Scientist: The starting design is a 64-residue minibinder against a bacterial DUF4268 domain-containing protein.

Target: MDFRKRVARLAEKYKDRAENTEKERMTWISEVRRLYENIGEWFRELTDAGQMTIEYSPLQHIEHEEFSENIRIMELNLGGGPRIILEPTGTNIIGAFGKADLYFRGHREEKVLLLLIENEDKRLSWELWKSSDRRDRFPFTQDTFESLLNRWLDRWAEV

Starting binder: SVEELIEYLIENMSNEQLDDLVYAILYNAFDHDEPLSPDEREMVIRINDYLLERGYAYFRRRFQ

Modelled complex:
Amino acid sequence: MDFRKRVARLAEKYKDRAENTEKERMTWISEVRRLYENIGEWFRELTDAGQMTIEYSPLQHIEHEEFSENIRIMELNLGGGPRIILEPTGTNIIGAFGKADLYFRGHREEKVLLLLIENEDKRLSWELWKSSDRRDRFPFTQDTFESLLNRWLDRWAEV
Amino acid sequence: SVEELIEYLIENMSNEQLDDLVYAILYNAFDHDEPLSPDEREMVIRINDYLLERGYAYFRRRFQ
């Protein structure tokens, strides 16, 4: 193979890689926005009543800094006391489109994982992974999230 | 070698056990925010490819 043909093949190969990487980044940004919109909708009655607040803060430093302007940390304040942190941690992982940590503030060691998973029909969905036991994973829904929050309040809230 | 270990696991474990193994390796890496070791990465990729070819894999795309 002559040198010019080799260079052309390399250029096409790296162009394809760059395009795929950018597509994945845009998908991740879009899916995190959708996640935040869904959570906001789930708790709209509480936030309208002033019983919950949702705050967003910038990501300081993650594996790939280029995500930081478009991806934020979500913090839920429950009744003015307990706080729940949702922290996207990135897309450079094997087996999933991306992940986020979800935890009760002050108890990061008891975090659970949110994973963006590609299903058999090529659609993306969020899953809640609570432990190393494959059976301890669930679709991330209003019901599974509220169940988790109730458990955390039982453990760490003074009520 | 890791290749010999992978072949042994595939020959001696059920598809469910192999899927449990892949999940546990990934969960541990994600929970600690640590990359897989080269051996762990090869194991996860090869076992998941095997499960995909049999229509069993939970992770519905190749990791490569």

How does it sit?

Colleague: The structures and binding outcomes here are all computed, with no measurements behind them. The binder's second helix lays Tyr23, Tyr27 and Phe30 around target Trp129, while its Glu16, Asp19 and Asp20 form salt bridges with target Arg134. Its third helix touches target Ile94, and its tail, from Tyr58 to Phe63, makes further contacts. Each variant is compared with the parent, the best design so far.

Scientist: Are the binder swaps p.Asp19Tyr and p.Phe63Val together harmful or helpful to the complex?

Colleague: Neither; the prediction is roughly neutral, so the parent stays. Tyr19 trades the salt bridge with target Arg134 for packing, and hydrogen-bonds to target Arg137. The smaller Val63 lets go of target Ile94 and Gly95, while binder Arg60 and Arg62 gain salt bridges. Gains and losses may cancel.

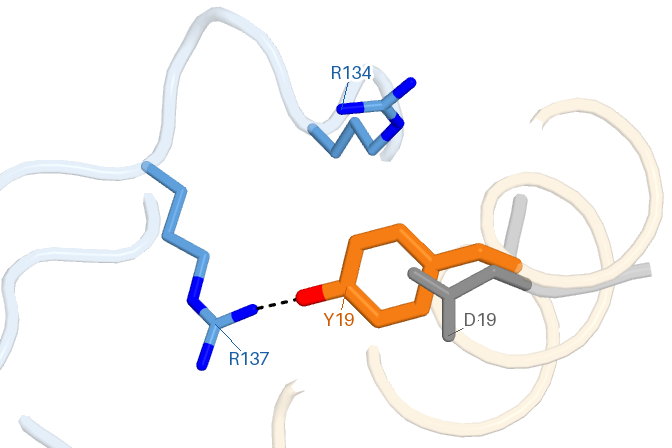
The p.Asp19Tyr site beside target Arg134 and Arg137, with the old side chain gray, the new one orange and target residues blue. Each close-up shows one of several predicted models, with close polar atoms joined by dashes; some don't hold up in repeat predictions, and the text doesn't count them.

Scientist: Characterise the effect of p.Tyr27Ile on binding.

Colleague: Very unfavourable in the prediction. Tyr27 lies against target Leu113 and the stretch from Trp129 to Ser132; with isoleucine, the binder has no reliable placement. A short, branched side chain probably cannot cover the same surface as the ring.

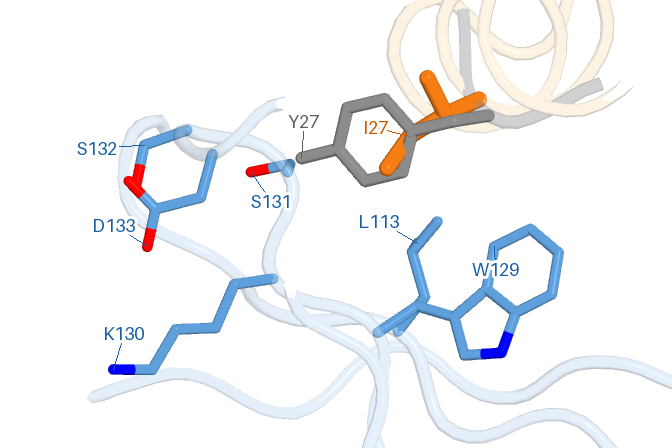
The p.Tyr27Ile site with target Leu113 and Trp129 through Asp133.

Scientist: Briefly: p.Asp20Leu and binding?

Colleague: Predicted to impair it. Asp20 pairs with target Arg134 and Arg135, whereas leucine merely rests against Arg134. Nonpolar contact seems a poor substitute for charge pairing here.

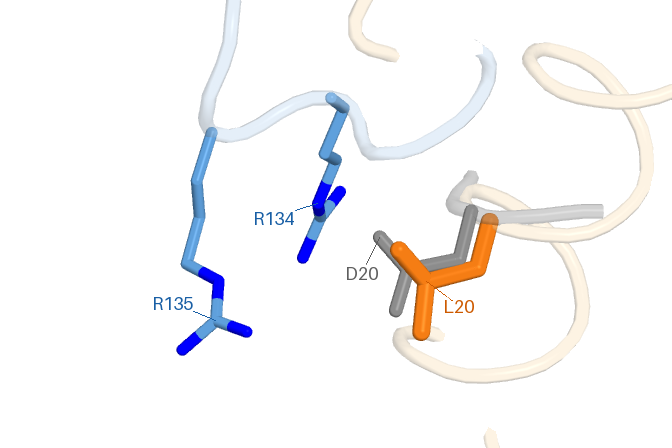
The p.Asp20Leu site with target Arg134 and Arg135.

Scientist: Does p.Tyr27Gln with p.Phe63Tyr compromise recognition of the target?

Colleague: Yes, predicted recognition is badly compromised. No dependable pose emerges, so the new contacts are unknown. Replacing the ring beside target Trp129 with a flexible amide is my suspect, given the isoleucine result, but Tyr63 could contribute.

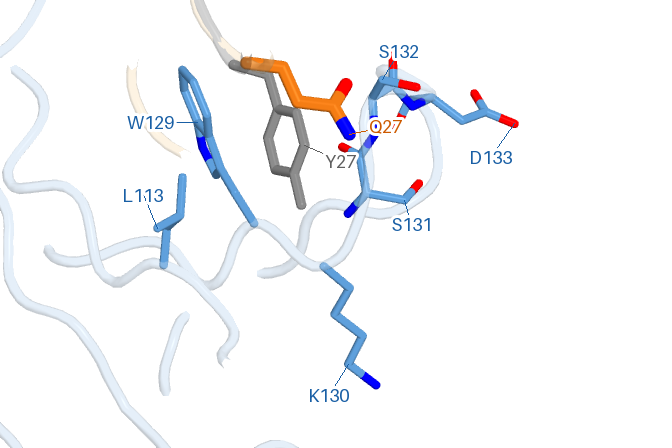
The p.Tyr27Gln variant laid onto the parent's pose, with target Leu113 and Trp129 through Asp133.

Scientist: Rate p.Phe30Leu with p.Phe63Leu as positive, negative or null for affinity.

Colleague: Null, the prediction suggests. Leu30 keeps phenylalanine's contacts with target Ile93, Lys99, Leu115 and Trp129. Leu63 holds target Ile94 but loses Gly95. Both sites apparently accept a nonpolar side chain without a ring. The parent stays.

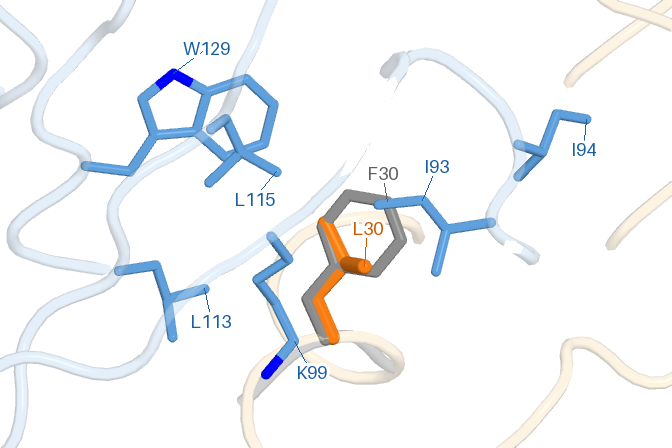
The p.Phe30Leu site with target Ile93, Lys99, Leu115 and Trp129.

Scientist: What happens to affinity with p.Tyr27Met and p.Tyr58Glu?

Colleague: Predicted affinity falls sharply, and the binder's position becomes uncertain. The variant gives up both the Tyr27 ring and the tail's Tyr58, which hydrogen-bonds to target Glu127 and leans on Arg137. This pair alone cannot apportion the blame.

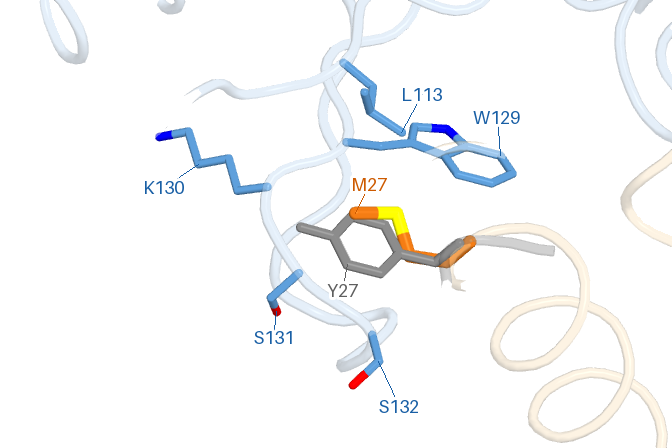
The p.Tyr27Met site with target Leu113 and Trp129 through Ser132.

Scientist: Is p.Tyr58Glu with p.Arg60Tyr harmful or helpful?

Colleague: Helpful in the prediction, and this becomes the parent. Glu58 gives up the bond to target Glu127 but forms salt bridges with target Arg134 and Arg137. Tyr60 touches target Asn119 and Glu120, as arginine did. Matching an acid to the arginines is a plausible reason, though neither swap is isolated. It also points to Met27 as the previous variant's problem.

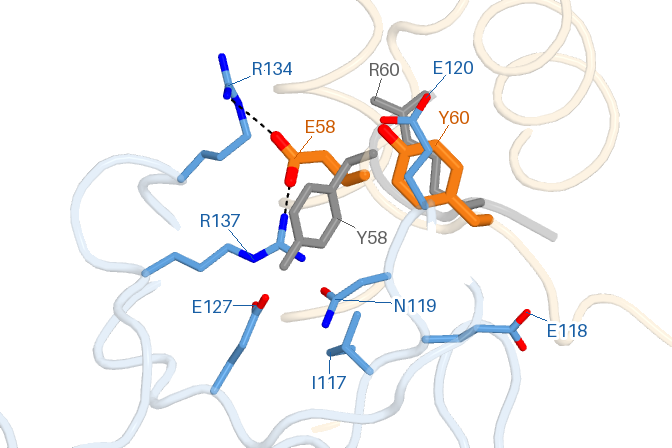
The p.Tyr58Glu and p.Arg60Tyr sites with target Asn119, Glu120, Glu127, Arg134 and Arg137.

Scientist: Characterise the effect of p.Asp31Ala.

Colleague: Neutral: predicted binding is about unchanged, and the swap is not kept. Position 31 hydrogen-bonds to target Lys111 through its own backbone, which alanine does too, so the acid looks dispensable. In the tail, Phe59 takes over contact with target Arg137 from Glu58.

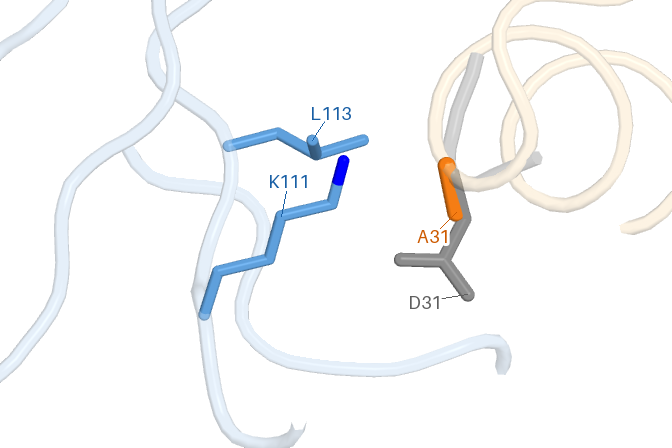
The p.Asp31Ala site with target Lys111 and Leu113.

Scientist: Briefly: p.Phe63His and binding?

Colleague: It impairs predicted binding. The more polar His63 leaves target Ile94 and Gly95. Binder Glu58 also loses its bridge to target Arg134, and Tyr60 its contact with target Asn119. Since Val63 also let go, in a neutral pair, this wider loosening of the tail may matter more.

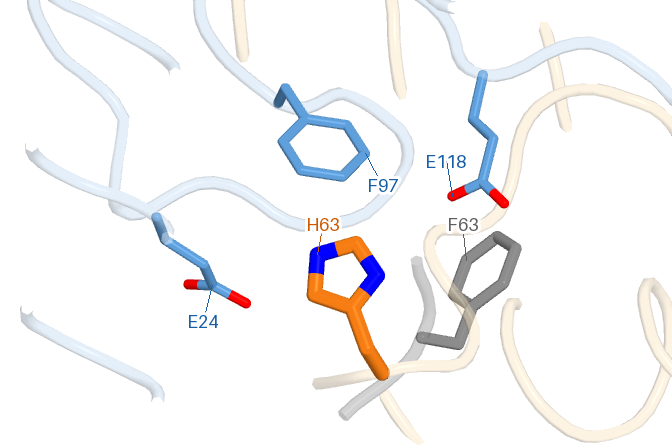
The p.Phe63His site, with the parent laid onto the new pose, beside target Glu24, Phe97 and Glu118.

Scientist: Does p.Tyr60Met with p.Arg61Lys compromise recognition?

Colleague: Yes, as modelled, it does. Met60 fails to hold target Asn119 and Glu120. Lys61 keeps target Glu118 and adds Glu120, but binder Glu58 loses its bridge to target Arg134. Methionine may anchor the tail less well, although the swaps cannot be separated.

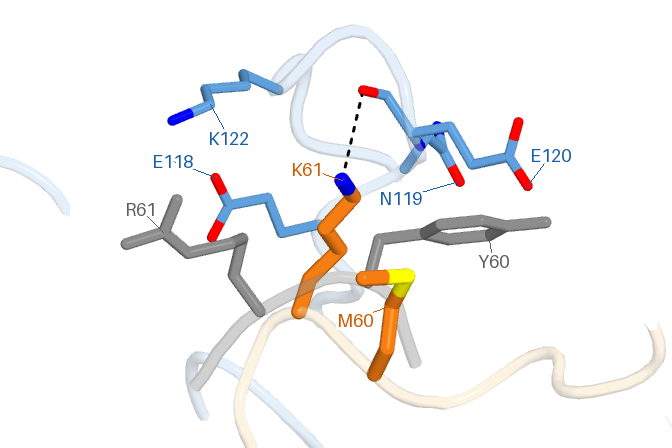
The p.Tyr60Met and p.Arg61Lys sites with target Glu118, Asn119, Glu120 and Lys122.

Scientist: Rate p.Phe30Tyr with p.Arg62Ser for affinity.

Colleague: Most likely null, by prediction, so the parent stays. Tyr30 preserves the ring's packing and adds a hydrogen bond to the backbone of target Ile94. Neither arginine nor serine at 62 has a lasting contact here. Binder Glu58 loses its bridge to target Arg134, perhaps offsetting the new bond.

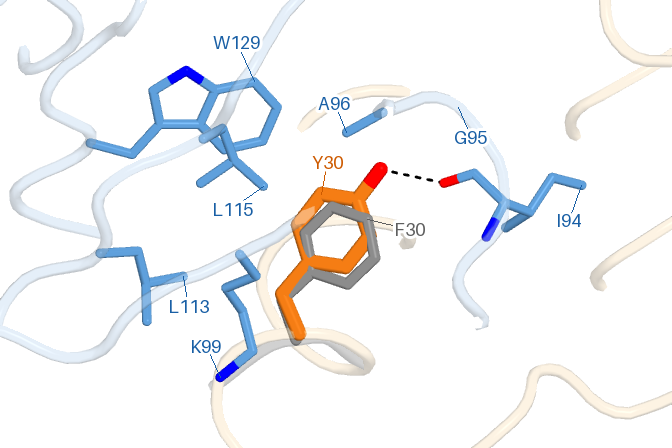
The p.Phe30Tyr site with target Ile94, Lys99, Leu115 and Trp129.

Scientist: What happens to affinity with p.Phe30Tyr and p.Leu36Gln?

Colleague: Computed affinity falls. Tyr30 makes that same backbone bond and also reaches target Leu113. Gln36, in the loop after the second helix, still touches target Ile94, but binder Ile45 no longer does, and Tyr23 and Tyr27 shed some packing. Since Tyr30 was tolerated before, I suspect the polar glutamine beside a nonpolar target residue.

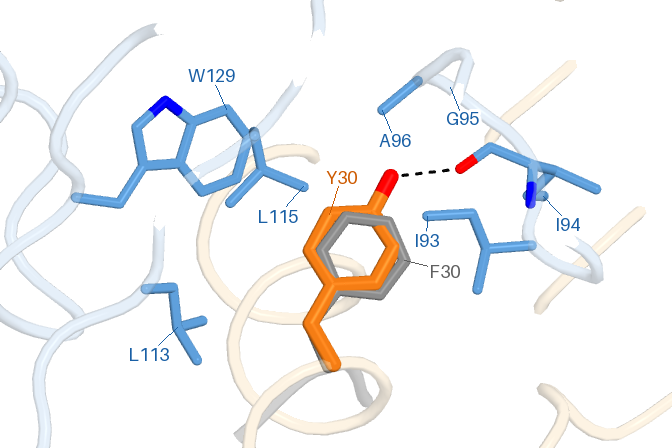
The p.Phe30Tyr site with target Ile93, Ile94, Leu113, Leu115 and Trp129.

Scientist: Is p.Phe30Met with p.Ile45Val harmful or helpful?

Colleague: Harmful, according to the prediction. Met30 loses target Trp129, which phenylalanine, leucine and tyrosine all reach. The shorter Val45, in the third helix, only grazes target Ile94, and several tail contacts go. Thinner nonpolar packing at either site could be responsible.

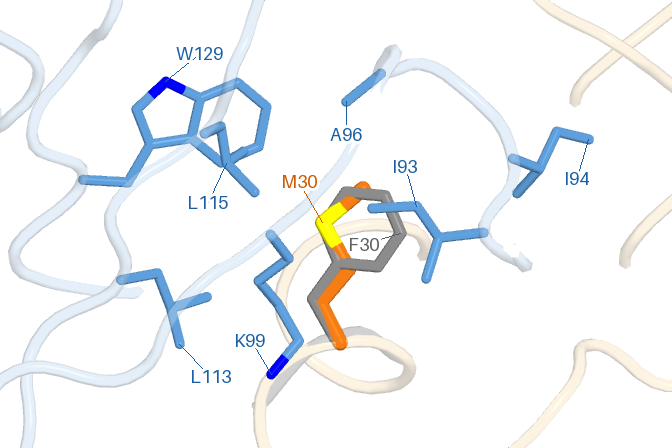
The p.Phe30Met site with target Ile93, Lys99, Leu115 and Trp129.

Scientist: Characterise p.Asp20Leu in the present parent.

Colleague: Unfavourable: predicted binding suffers again. Packing replaces the salt bridge with target Arg134, and binder Phe30 loses its backbone bond to target Lys99. Seeing the drop in two backgrounds strengthens the case for an acid at 20.

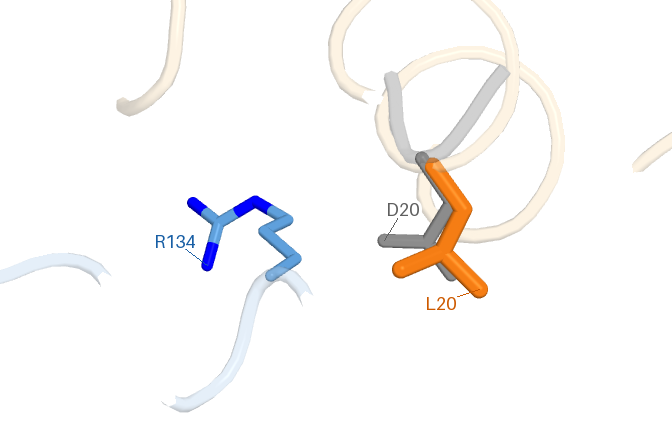
The p.Asp20Leu site with target Arg134.

Scientist: Briefly: p.Tyr23Phe with p.Tyr27Met?

Colleague: Predicted binding is severely impaired, with no trustworthy pose. Phe23 lacks the hydroxyl that can bond to the backbone of target Ser131, and Met27 lacks the ring. Met27 has accompanied a collapse before, so this says little about position 23 alone.

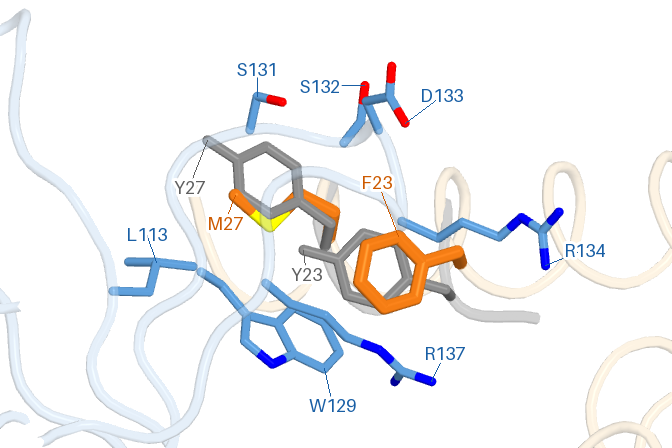
The p.Tyr23Phe and p.Tyr27Met sites with target Leu113, Trp129, Ser131 and Arg134.

Scientist: Does p.Arg61Gly compromise recognition?

Colleague: No, predicted recognition improves, making this the parent. Arg61 rests against target Glu118, which glycine scarcely reaches. However, binder Phe59 gains target Arg137, and binder Arg62 bonds to the backbone of target Thr91. Glycine's flexibility may let its neighbours settle better, even though Asp19 loses its bridge to target Arg134.

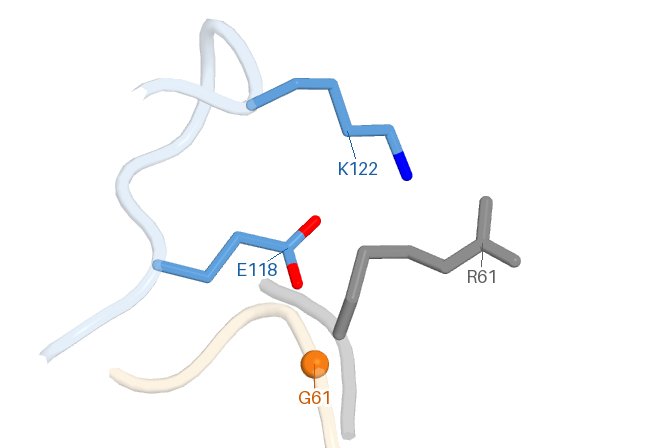
The p.Arg61Gly site with target Glu118 and Lys122.

Scientist: Rate p.Glu16Gln with p.Tyr27Trp for affinity.

Colleague: Strongly negative, the prediction indicates. Uncharged Gln16 forfeits the salt bridges to target Arg134 and Arg135. Trp27 touches the same target residues as tyrosine, so its contacts show no defect. The lost charge, a poorer fit of the larger ring, or both could be the cause.

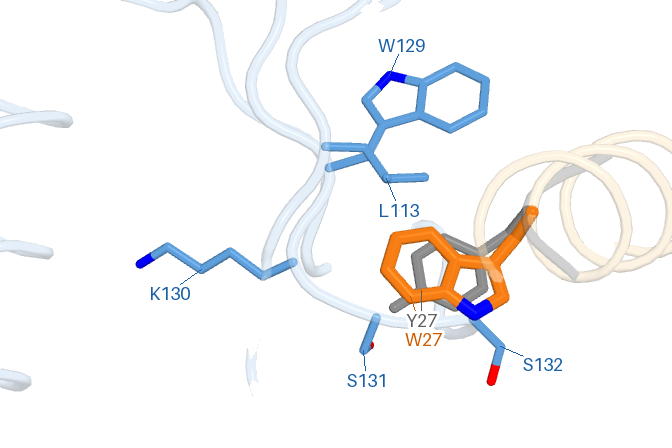
The p.Tyr27Trp site with target Leu113 and Trp129 through Ser132.

Scientist: What happens to affinity with p.Tyr27Ser?

Colleague: Modelled affinity plunges, and no convincing pose remains. Serine offers a hydroxyl but none of the ring's reach across target Leu113 and Trp129. As with isoleucine, losing that broad surface is the likely cause.

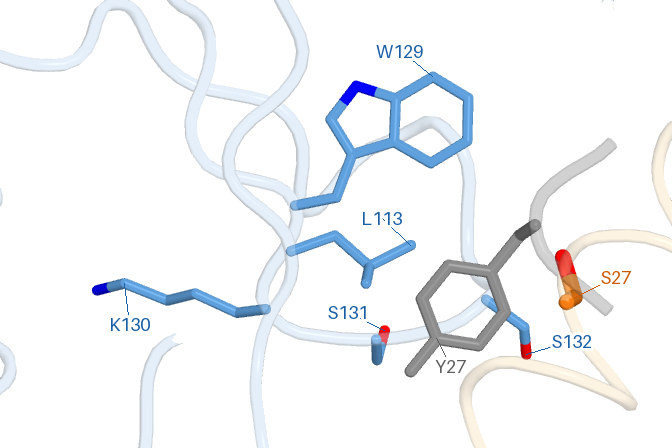
The p.Tyr27Ser site with target Leu113 and Trp129 through Ser132.

Scientist: Is p.Asp19Lys with p.Asp31Ala harmful or helpful?

Colleague: Helpful, as predicted, and both swaps are kept. Lys19 lies against target Arg134, as aspartate did, now with like charges close together. Ala31 retains its backbone bond to target Lys111, and binder Leu26 shifts from target Ile94 to Trp129. Ala31 alone was neutral in an earlier parent, which hints at Lys19, but the contacts do not clearly explain the gain.

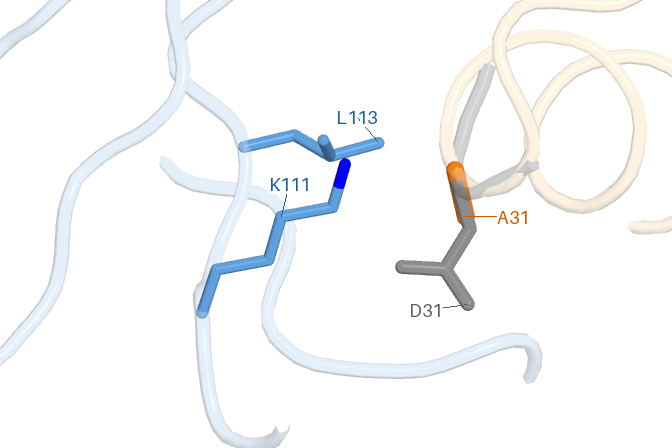
The p.Asp31Ala site with target Lys111 and Leu113.

Scientist: Which design comes out best overall?

Colleague: That last one, carrying p.Asp19Lys, p.Asp31Ala, p.Tyr58Glu, p.Arg60Tyr and p.Arg61Gly. It is predicted to bind far better than the start, with a confidently modelled interface.

Final binder: SVEELIEYLIENMSNEQLKDLVYAILYNAFAHDEPLSPDEREMVIRINDYLLERGYAEFYGRFQ

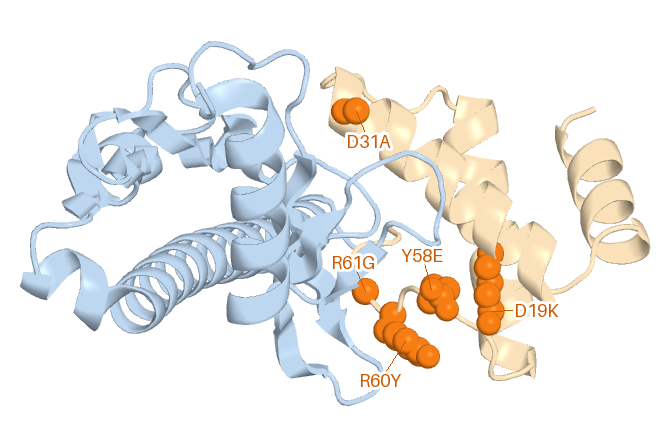
The whole final complex, with the target pale blue, the binder pale orange and side chains that differ from the start as orange spheres.

Scientist: So what does this target want from a binder?

Colleague: The predictions favour a helix presenting Tyr23, Tyr27 and a sizeable side chain at 30 around target Trp129. Tyr27 looks the least negotiable: every variant replacing it fares far worse. Position 30 accepts phenylalanine, leucine or tyrosine, while 31 needs only its backbone.

They also favour acids at binder positions 16, 20 and 58 facing target Arg134 and its neighbouring arginines. The evidence is firmest for Asp20, and position 19 need not be acidic. Nonpolar Leu36, Ile45 and Phe63 suit target Ile94. In the tail, Tyr60 covers target Asn119 and Glu120, and Gly61 seems to free Arg62, which in the final design pairs with target Glu24.

Avoid replacing Tyr27, putting leucine at 20 or putting histidine at 63. More tentatively, avoid removing the charge at 16, or making the side chains around target Ile94 shorter or more polar.